# Nanobody edits against an ATP synthase delta/epsilon domain protein

The target is the ATP synthase F1 complex delta/epsilon subunit N-terminal domain-containing protein from Candidatus Midichloriaceae.

Target sequence: MNKKKISLKIITPEGIVNDTQEFKISLHAELGDFELLPDHENYISLLKEGVVSIYKNGSFIPYFIISKSFLRFDNSLNACEIVSDYAIDILEVEKLENDHINEIISNSQYEDEKSFYKFISQYLLQ

Starting nanobody, numbered sequentially along the chain: QVQLVESGGGLVQVGGSLRLSCVVSGSVDKIRPMGWYRQAPGKRREMVADIARHGYTDYAGSVKGRFTISRDNAKKTSYLQMNNVKPEDTGVYYCRLIYADGYWGQGTQVTVSS

Predicted starting complex, target first:
């Protein structure tokens, strides 16, 4: 069975932090949650700070945490680009300790960085 | 006190398969990421595979496509399915519960023979 995939790039000021092929992507946009599938129409969206999930083995699983960001989907390429100031994959998120997160929040001069790490702290409590 | 106990190691022929298990016992406050590491003779301990609490996985390049990490959260168990093993897979395999300094098992020997 040939299944189409979406190119998923997540881009930060440090560069491309993700460049993978995914069957479906679940996202949290300002207007609500939505899914990207192959051959989705061209689309531009503002994403909330939150979890990017990918479809694996019959269900969506958490994949990255991103800050407030910009998404562009290009139908002709089946390509999704997310441009985010902060992004961390879920395995690295789950390895973070509360003391380290609190240190980052305490030392940061940037409200969006503080918000991002506060979201991570809440995610880890679940 | 938390303990990790690996099992399933042993002798396996090149191209063969072996399944390692790791059971976490004791009191842990929540489901945490787990991993498998290995140490070959004369080498440093290296990551083989990690798995997030909800199933996202990462693999060392040398085992990707051949090994599969999985977990059963109800049984507090992680599994490493080793397929198409190669001589360079020989070593002591350690289970890890990942947080802060982490907890390690005592290790289980895997020896790949031709």
């Amino acid at each position: 069975m040939n299944k189409k995939k979406i190119s998923l790039k997540i881009i930060t000021p440090e560069g491309i932090v993700n460049d993978t092929q995914e069957f479906k992507i679940s996202l949290h946009a300002e207007l609500g949650d939505f899914e990207l599938l192959p051959d989705h129409e061209n689309y531009i969206s503002l994403l909330k700070e939150g979890v990017v999930s990918i479809y694996k083995n019959g269900s969506f699983i958490p994949y990255f945490i991103i800050s407030k960001s910009f998404l562009r989907f290009d139908n002709s390429l089946n390509a999704c680009e997310i441009v985010s100031d902060y992004a961390i994959d879920i395995l690295e998120v789950e390895k973070l300790e509360n003391d380290h997160i609190n240190e980052i929040i305490s030392n940061s001069q940037y409200e969006d960085e503080k918000s991002f790490y506060k979201f991570i702290s809440q995610y880890l409590l679940q | 006190q938390v303990q990790l106990v690996e099992s399933g190691g042993g002798l396996v022929q090149v191209g063969g398969s072996l399944r390692l298990s790791c059971v976490v016992s004791g009191s842990v406050d929540k489901i945490r990421p787990m991993g498998w590491y290995r140490q070959a003779p004369g080498k440093r301990r290296e990551m083989v595979a990690d798995i997030a609490r909800h199933g996202y996985t990462d693999y060392a390049g040398s085992v990707k496509g051949r090994f599969t990490i999985s977990r059963d959260n109800a049984k507090k168990t992680s599994y490493l399915q080793m397929n198409n093993v190669k001589p360079e897979d020989t070593g002591v395999y350690y289970c890890r519960l990942i947080y802060a300094d982490g907890y390690w098992g005592q290790g289980t020997q895997v020896t790949v023979s031709s």

All structures and binding outcomes here are computational estimates, and none has been measured.

## Tyr56→Asn/Asp58→Gly

In the nanobody's CDR2, Tyr56 lies against target Tyr63, Ile90 and Leu91, while Asp58 grazes Leu91. With both replaced, the modelled interface deteriorates. The mutant has no reliable placement on the target. Asparagine probably covers less of this hydrophobic patch than tyrosine, though losing Asp58 may also matter.

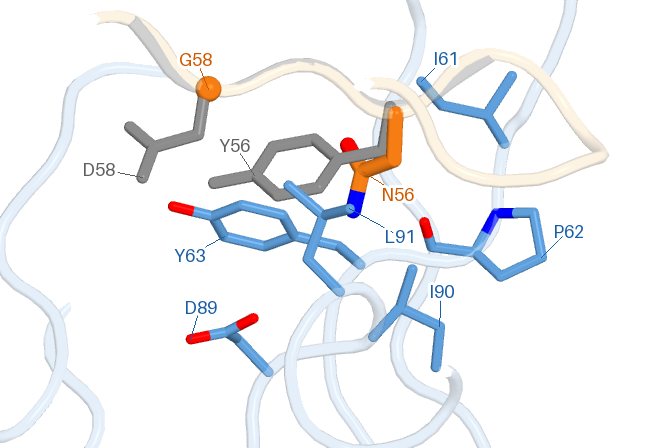
Tyr56→Asn/Asp58→Gly near target Tyr63, Ile90 and Leu91, with old side chains in gray, new ones in orange and target residues in blue. Dashes in these pictures mark polar contacts in a single prediction; only those that persist from model to model count as bonds in the text.

## Tyr56→Trp/Asp58→Asn

This mutant enlarges the ring resting on target Tyr63, Ile90 and Leu91 and neutralizes the aspartate near Leu91. It underperforms the starting design in silico, and its binding geometry is uncertain. Tryptophan may fit the patch poorly, or the charge at 58 may be useful.

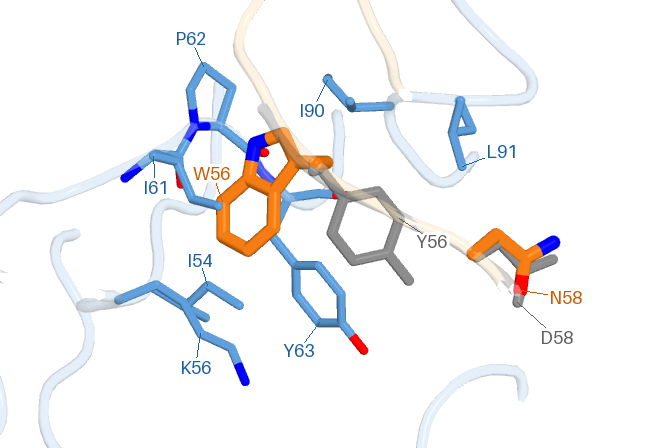
Tyr56→Trp/Asp58→Asn beside target Tyr63, Ile90 and Leu91.

## Arg53→Asn/Gly55→Ile

CDR2 Arg53 holds target Glu94 through packing, a salt bridge and a backbone hydrogen bond, and also hydrogen-bonds to the backbones of target Tyr123 and Gln126. Gly55 brushes target Ile61. The calculation disfavors the pair of edits and finds no dependable pose. Asparagine likely lacks the reach and charge of arginine, and a branched residue at 55 could strain the loop.

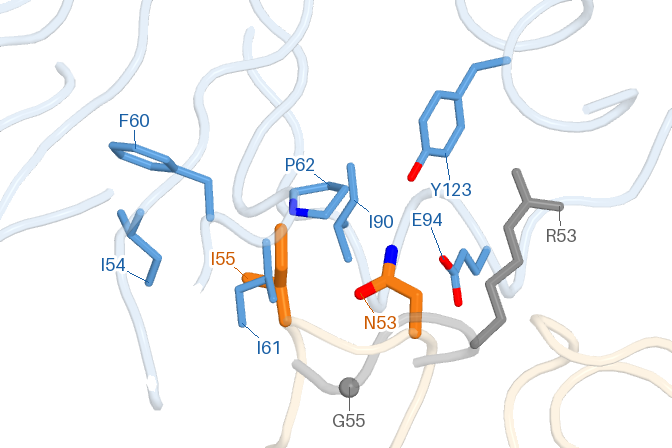
Arg53→Asn/Gly55→Ile with target Ile61, Glu94 and Tyr123.

## Arg53→Lys/His54→Tyr

Lysine keeps a positive charge where Arg53 engages target Glu94, Tyr123 and Gln126. Next door, His54 rests on target Pro62. The modelled interface improves, and this mutant becomes the best design so far.

Lys53 keeps the backbone hydrogen bonds with Glu94 and Gln126 but loses the salt bridge, the packing and the bond to Tyr123. Tyr54 still sits on Pro62. Aromatic rings pack well against proline, so the larger ring may explain the gain, although this mutant alone cannot separate the edits.

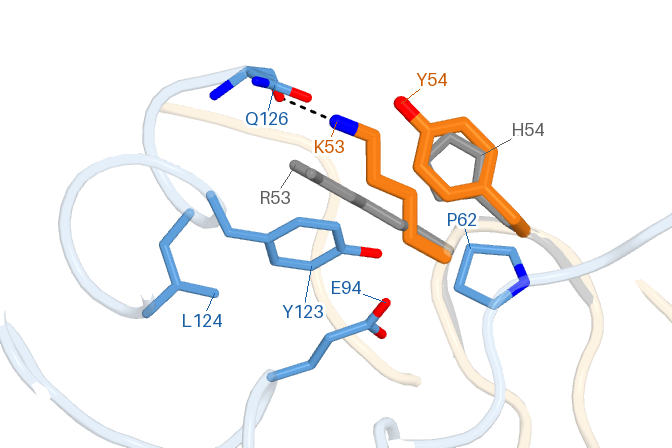
Arg53→Lys/His54→Tyr with target Pro62, Glu94 and Gln126.

## Ala52→Ser/Tyr99→Phe

Ala52 in CDR2 presses against Leu91 on a target helix, and Tyr99 in CDR3 only skims target Glu97. Adding a hydroxyl to the first and removing one from the second is disfavored by the calculation. No convincing arrangement emerges. A polar group facing leucine is a plausible cause, but either edit could contribute.

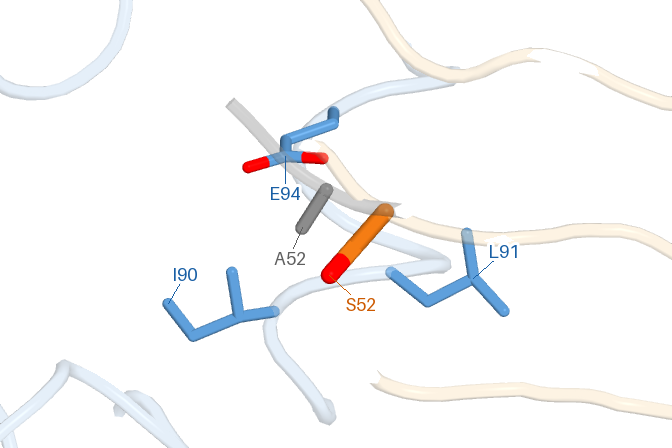
Ala52→Ser near target Ile90, Leu91 and Glu94.

## Pro33→Asn/Asp58→Ala

CDR1 Pro33 leans on target Glu94, while Asp58 sits at the edge of target Leu91. The modelled interface deteriorates sharply, leaving the nanobody's position unresolved. Replacing proline may loosen CDR1 as well as remove packing, and the acid at 58 is lost too.

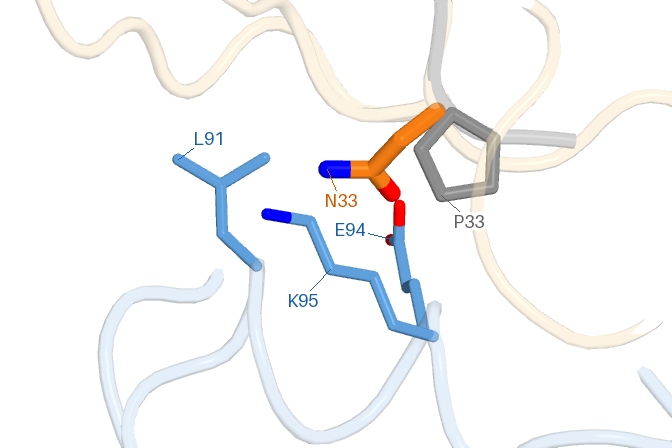
Pro33→Asn/Asp58→Ala near target Leu91, Glu94 and Lys95.

## Lys53→Arg

This edit restores arginine while retaining Tyr54. The outgoing Lys53 makes backbone hydrogen bonds with target Glu94 and Gln126. In silico, the mutant is about level with the best design so far, so lysine stays.

Arg53 keeps those bonds, regains the packing and salt bridge with Glu94, and bonds to the backbones of target Tyr123 and Leu124. These extra contacts bring no clear benefit. Since either basic residue serves, the earlier gain probably comes from Tyr54.

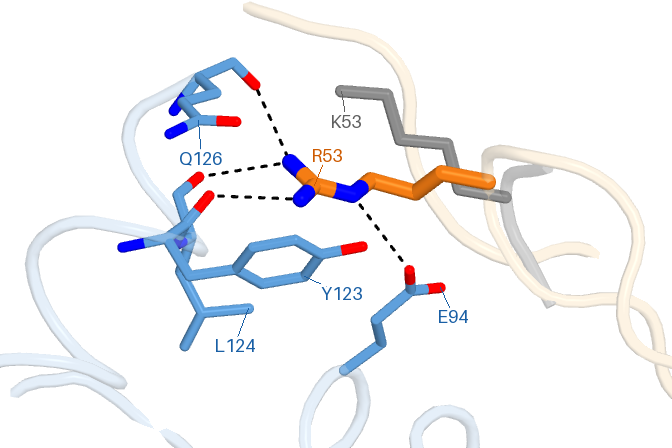
Lys53→Arg among target Glu94, Tyr123, Leu124 and Gln126.

## Ala52→Lys/Lys53→Asn

These edits move the positive charge one place along CDR2, from the residue bonded to target Glu94 and Gln126 to the one touching target Leu91. The calculation strongly disfavors the mutant and cannot place it reliably. Lysine probably crowds Leu91, while asparagine may be too short to reach Gln126.

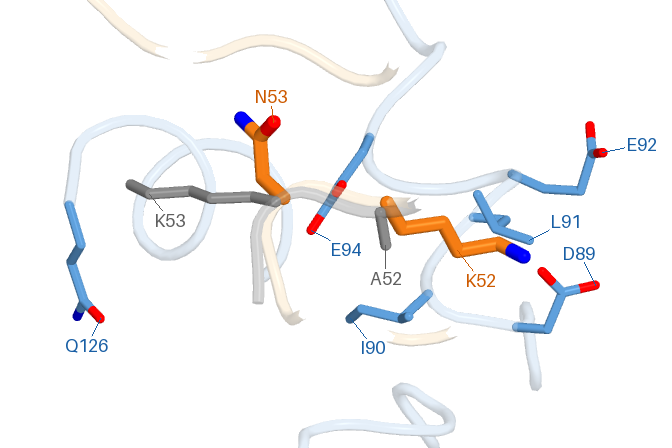
Ala52→Lys/Lys53→Asn near target Leu91, Glu94 and Gln126.

## Tyr56→Trp/Tyr99→Ser

Nanobody Tyr56 covers target Tyr63, Ile90 and Leu91, whereas Tyr99 makes only glancing contact with target Glu97. The mutant underperforms by a wide margin in silico, with no well-defined pose. A second setback with Trp56 suggests an awkward fit, although removing the ring at 99 could also unsettle CDR3.

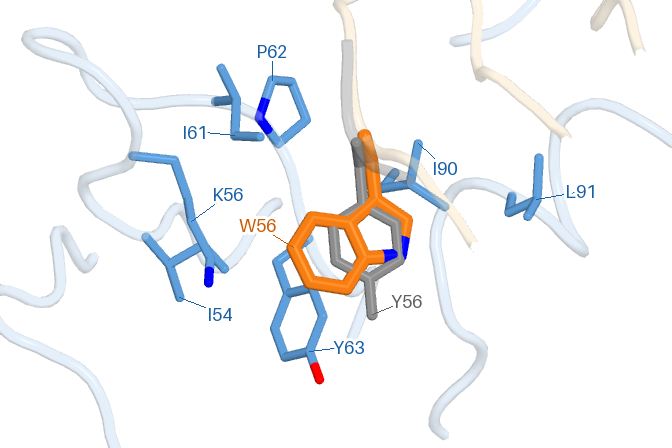
Tyr56→Trp beside target Tyr63, Ile90 and Leu91.

## Ala52→Ser

Here the only edit is to the alanine whose methyl group meets target Leu91. The modelled interface deteriorates and the docking becomes uncertain. Serine is therefore unfavorable even without Phe99, probably because a hydroxyl gives up water without finding a partner on leucine.

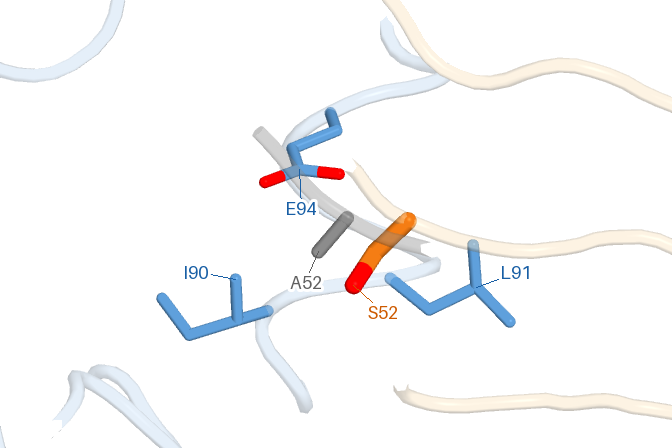
Ala52→Ser facing target Leu91, with Ile90 and Glu94 nearby.

## Asp58→Trp

A large aromatic group replaces the CDR2 aspartate that just reaches target Leu91. This mutant is heavily disfavored by the calculation, and no trustworthy complex results. So slight an original contact does not explain the drop. Added bulk and lost charge are both possible causes.

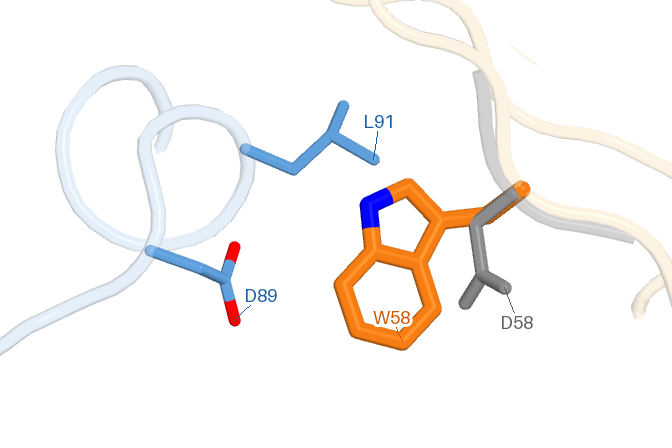
Asp58→Trp near target Asp89 and Leu91.

## Tyr56→Arg/Asp58→Glu

Arginine replaces the tyrosine on target Tyr63, Ile90 and Leu91, and the acid at the fringe of Leu91 grows by one carbon. The mutant outperforms the best design so far in silico, and both edits are carried forward.

Arg56 lies along Tyr63 and Leu91, gives up Ile90, and forms a salt bridge with target Asp89. Glu58 still only grazes Leu91. Arginine may suit this spot because it can both pack and pair with an acid, but neither edit is tested alone.

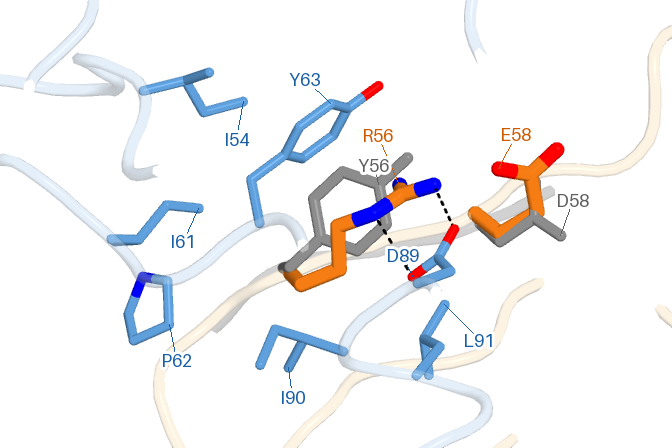
Tyr56→Arg/Asp58→Glu with target Tyr63, Asp89, Ile90 and Leu91.

## Ala52→Tyr/Arg56→Gly

A ring replaces the alanine against target Leu91, and glycine replaces the arginine that spans target Tyr63, Leu91 and Asp89. The modelled interface deteriorates badly, and the pose is no longer dependable. Glycine cannot supply the side-chain packing or salt bridge, and tyrosine is probably too large for position 52.

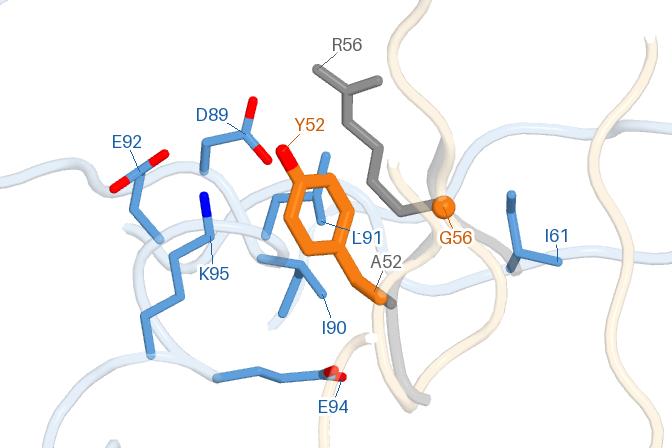
Ala52→Tyr/Arg56→Gly around target Asp89, Ile90 and Leu91.

## Ala52→Ser with Arg56 and Glu58 present

Serine again replaces the alanine touching target Leu91, now in the revised CDR2. The calculation disfavors it strongly, and its placement remains doubtful. Seeing a loss in both backgrounds supports the inference that this contact needs a nonpolar group.

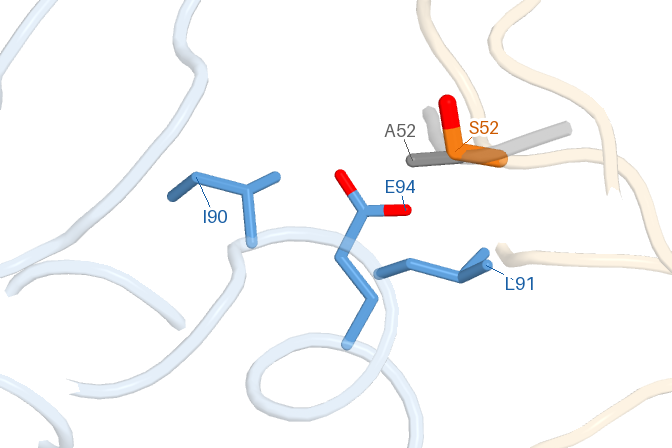
Ala52→Ser alongside target Ile90, Leu91 and Glu94.

## Ile51→Val/Ala52→Arg

Both CDR2 residues meet target Leu91, Ile51 marginally and Ala52 directly. In silico, the mutant greatly underperforms and has no settled orientation. Valine is a conservative change, so the long, charged Arg52 is the likelier cause, although the edits are not separated.

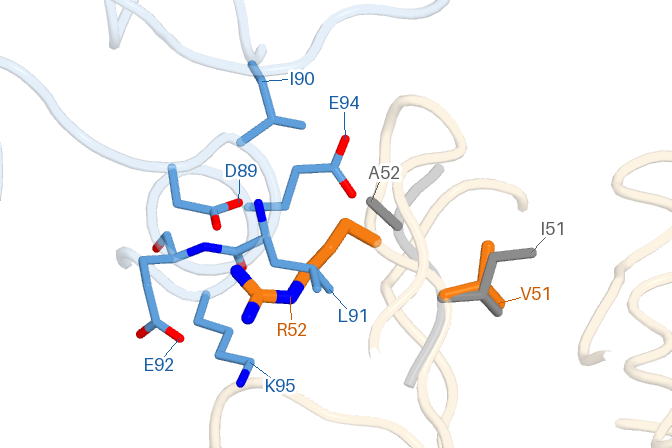
Ile51→Val/Ala52→Arg near target Leu91, Glu94 and Lys95.

## Lys30→Arg

CDR1 Lys30 hydrogen-bonds to the backbone of target Leu124 in the starting design, but has no persistent partner in the best design so far. Arginine is favored by the calculation, and the edit is kept.

Arg30 hydrogen-bonds to the backbones of target Glu94 and Leu96 and rests against Leu124. Its broad guanidinium group can donate hydrogen bonds in several directions, which likely suits the carbonyls where the target helix gives way to a loop. Because the charge is unchanged, geometry is the probable advantage.

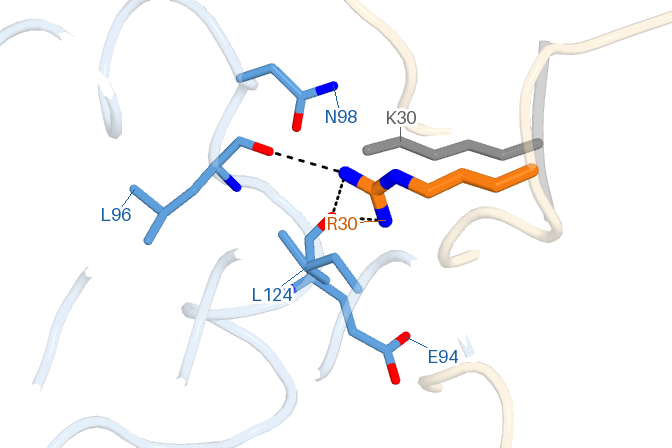
Lys30→Arg with target Glu94, Leu96 and Leu124.

## Ile51→Tyr/Lys53→Arg

Nanobody Ile51 lightly contacts target Leu91, and Lys53 makes backbone hydrogen bonds with target Glu94 and Gln126. The modelled interface deteriorates severely, with no credible docking. Arg53 was neutral earlier, so suspicion falls on Tyr51. This position usually points into a nanobody's core, where a bulky ring could distort CDR2.

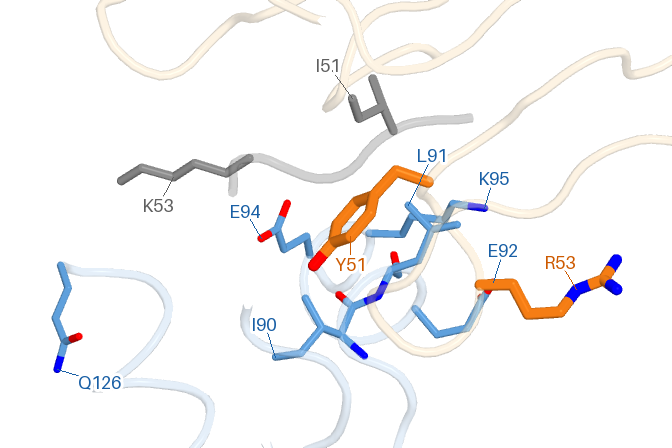
Ile51→Tyr/Lys53→Arg near target Leu91, Glu94 and Gln126.

## Ile98→Arg

Ile98 in CDR3 lies against target Lys95. With arginine there, the mutant underperforms substantially in silico, and its pose cannot be pinned down. The edit probably trades nonpolar contact with the lysine's carbon chain for repulsion between positive charges.

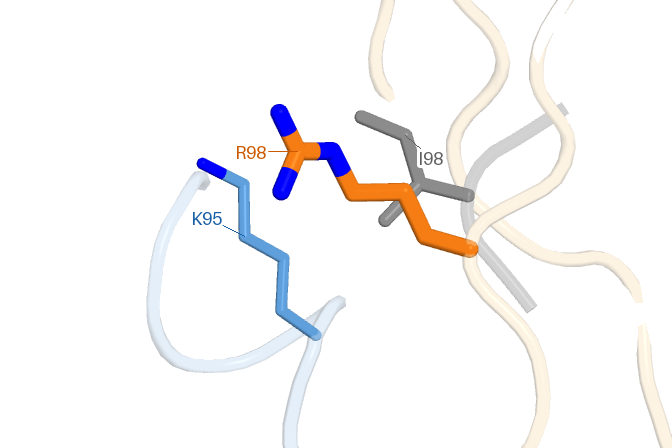
Ile98→Arg beside target Lys95.

## The resulting design

The overall best carries Lys30→Arg/Arg53→Lys/His54→Tyr/Tyr56→Arg/Asp58→Glu. It far outperforms the start in silico, and its interface is predicted with confidence.

Final sequence: QVQLVESGGGLVQVGGSLRLSCVVSGSVDRIRPMGWYRQAPGKRREMVADIAKYGRTEYAGSVKGRFTISRDNAKKTSYLQMNNVKPEDTGVYYCRLIYADGYWGQGTQVTVSS

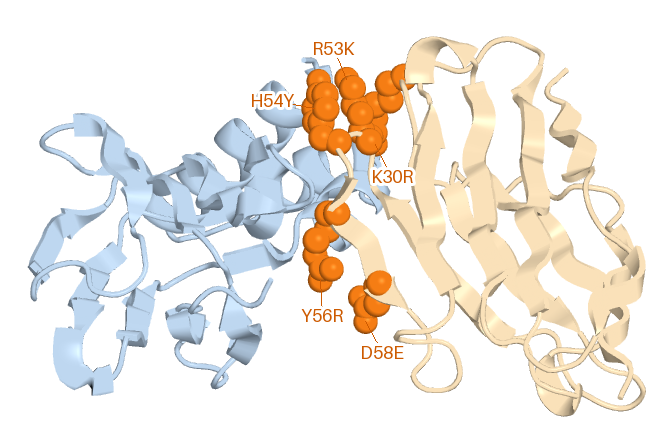
The whole complex, with the target in pale blue, the nanobody in pale orange and side chains that differ from the start as orange spheres.

## What this target wants from a binder

The predictions favor a close fit around the target helix bearing Leu91, Glu94 and Lys95. Nanobody position 52 needs to be small and nonpolar, with Ala52 against Leu91. Asp50 also contacts Leu91 and forms a salt bridge with Lys95, while Ile98 packs against that lysine and Pro33 against Glu94.

Around this center, the models favor long, basic side chains. Arg30 reaches the backbones of target Glu94 and Leu96, and lysine or arginine at 53 reaches the backbone of target Gln126. Arg56 lies on target Tyr63 and pairs with Asp89. Nearby, the aromatic Tyr54 is favored over histidine on target Pro62. In the final model, target Glu97 also forms a salt bridge with nanobody Arg32 and a backbone hydrogen bond with Ala100, though neither nanobody residue is varied.

The predictions argue against polar or bulky residues at 52, tryptophan at 58 and a positive charge at 98. Less certainly, because the edits come in pairs, they discourage tyrosine at 51, asparagine at 33 or 53, and asparagine, glycine or tryptophan at 56. Every favored design keeps an acid at 58, yet Glu58 ends up near the like-charged target Asp89, so the contacts leave that preference unexplained.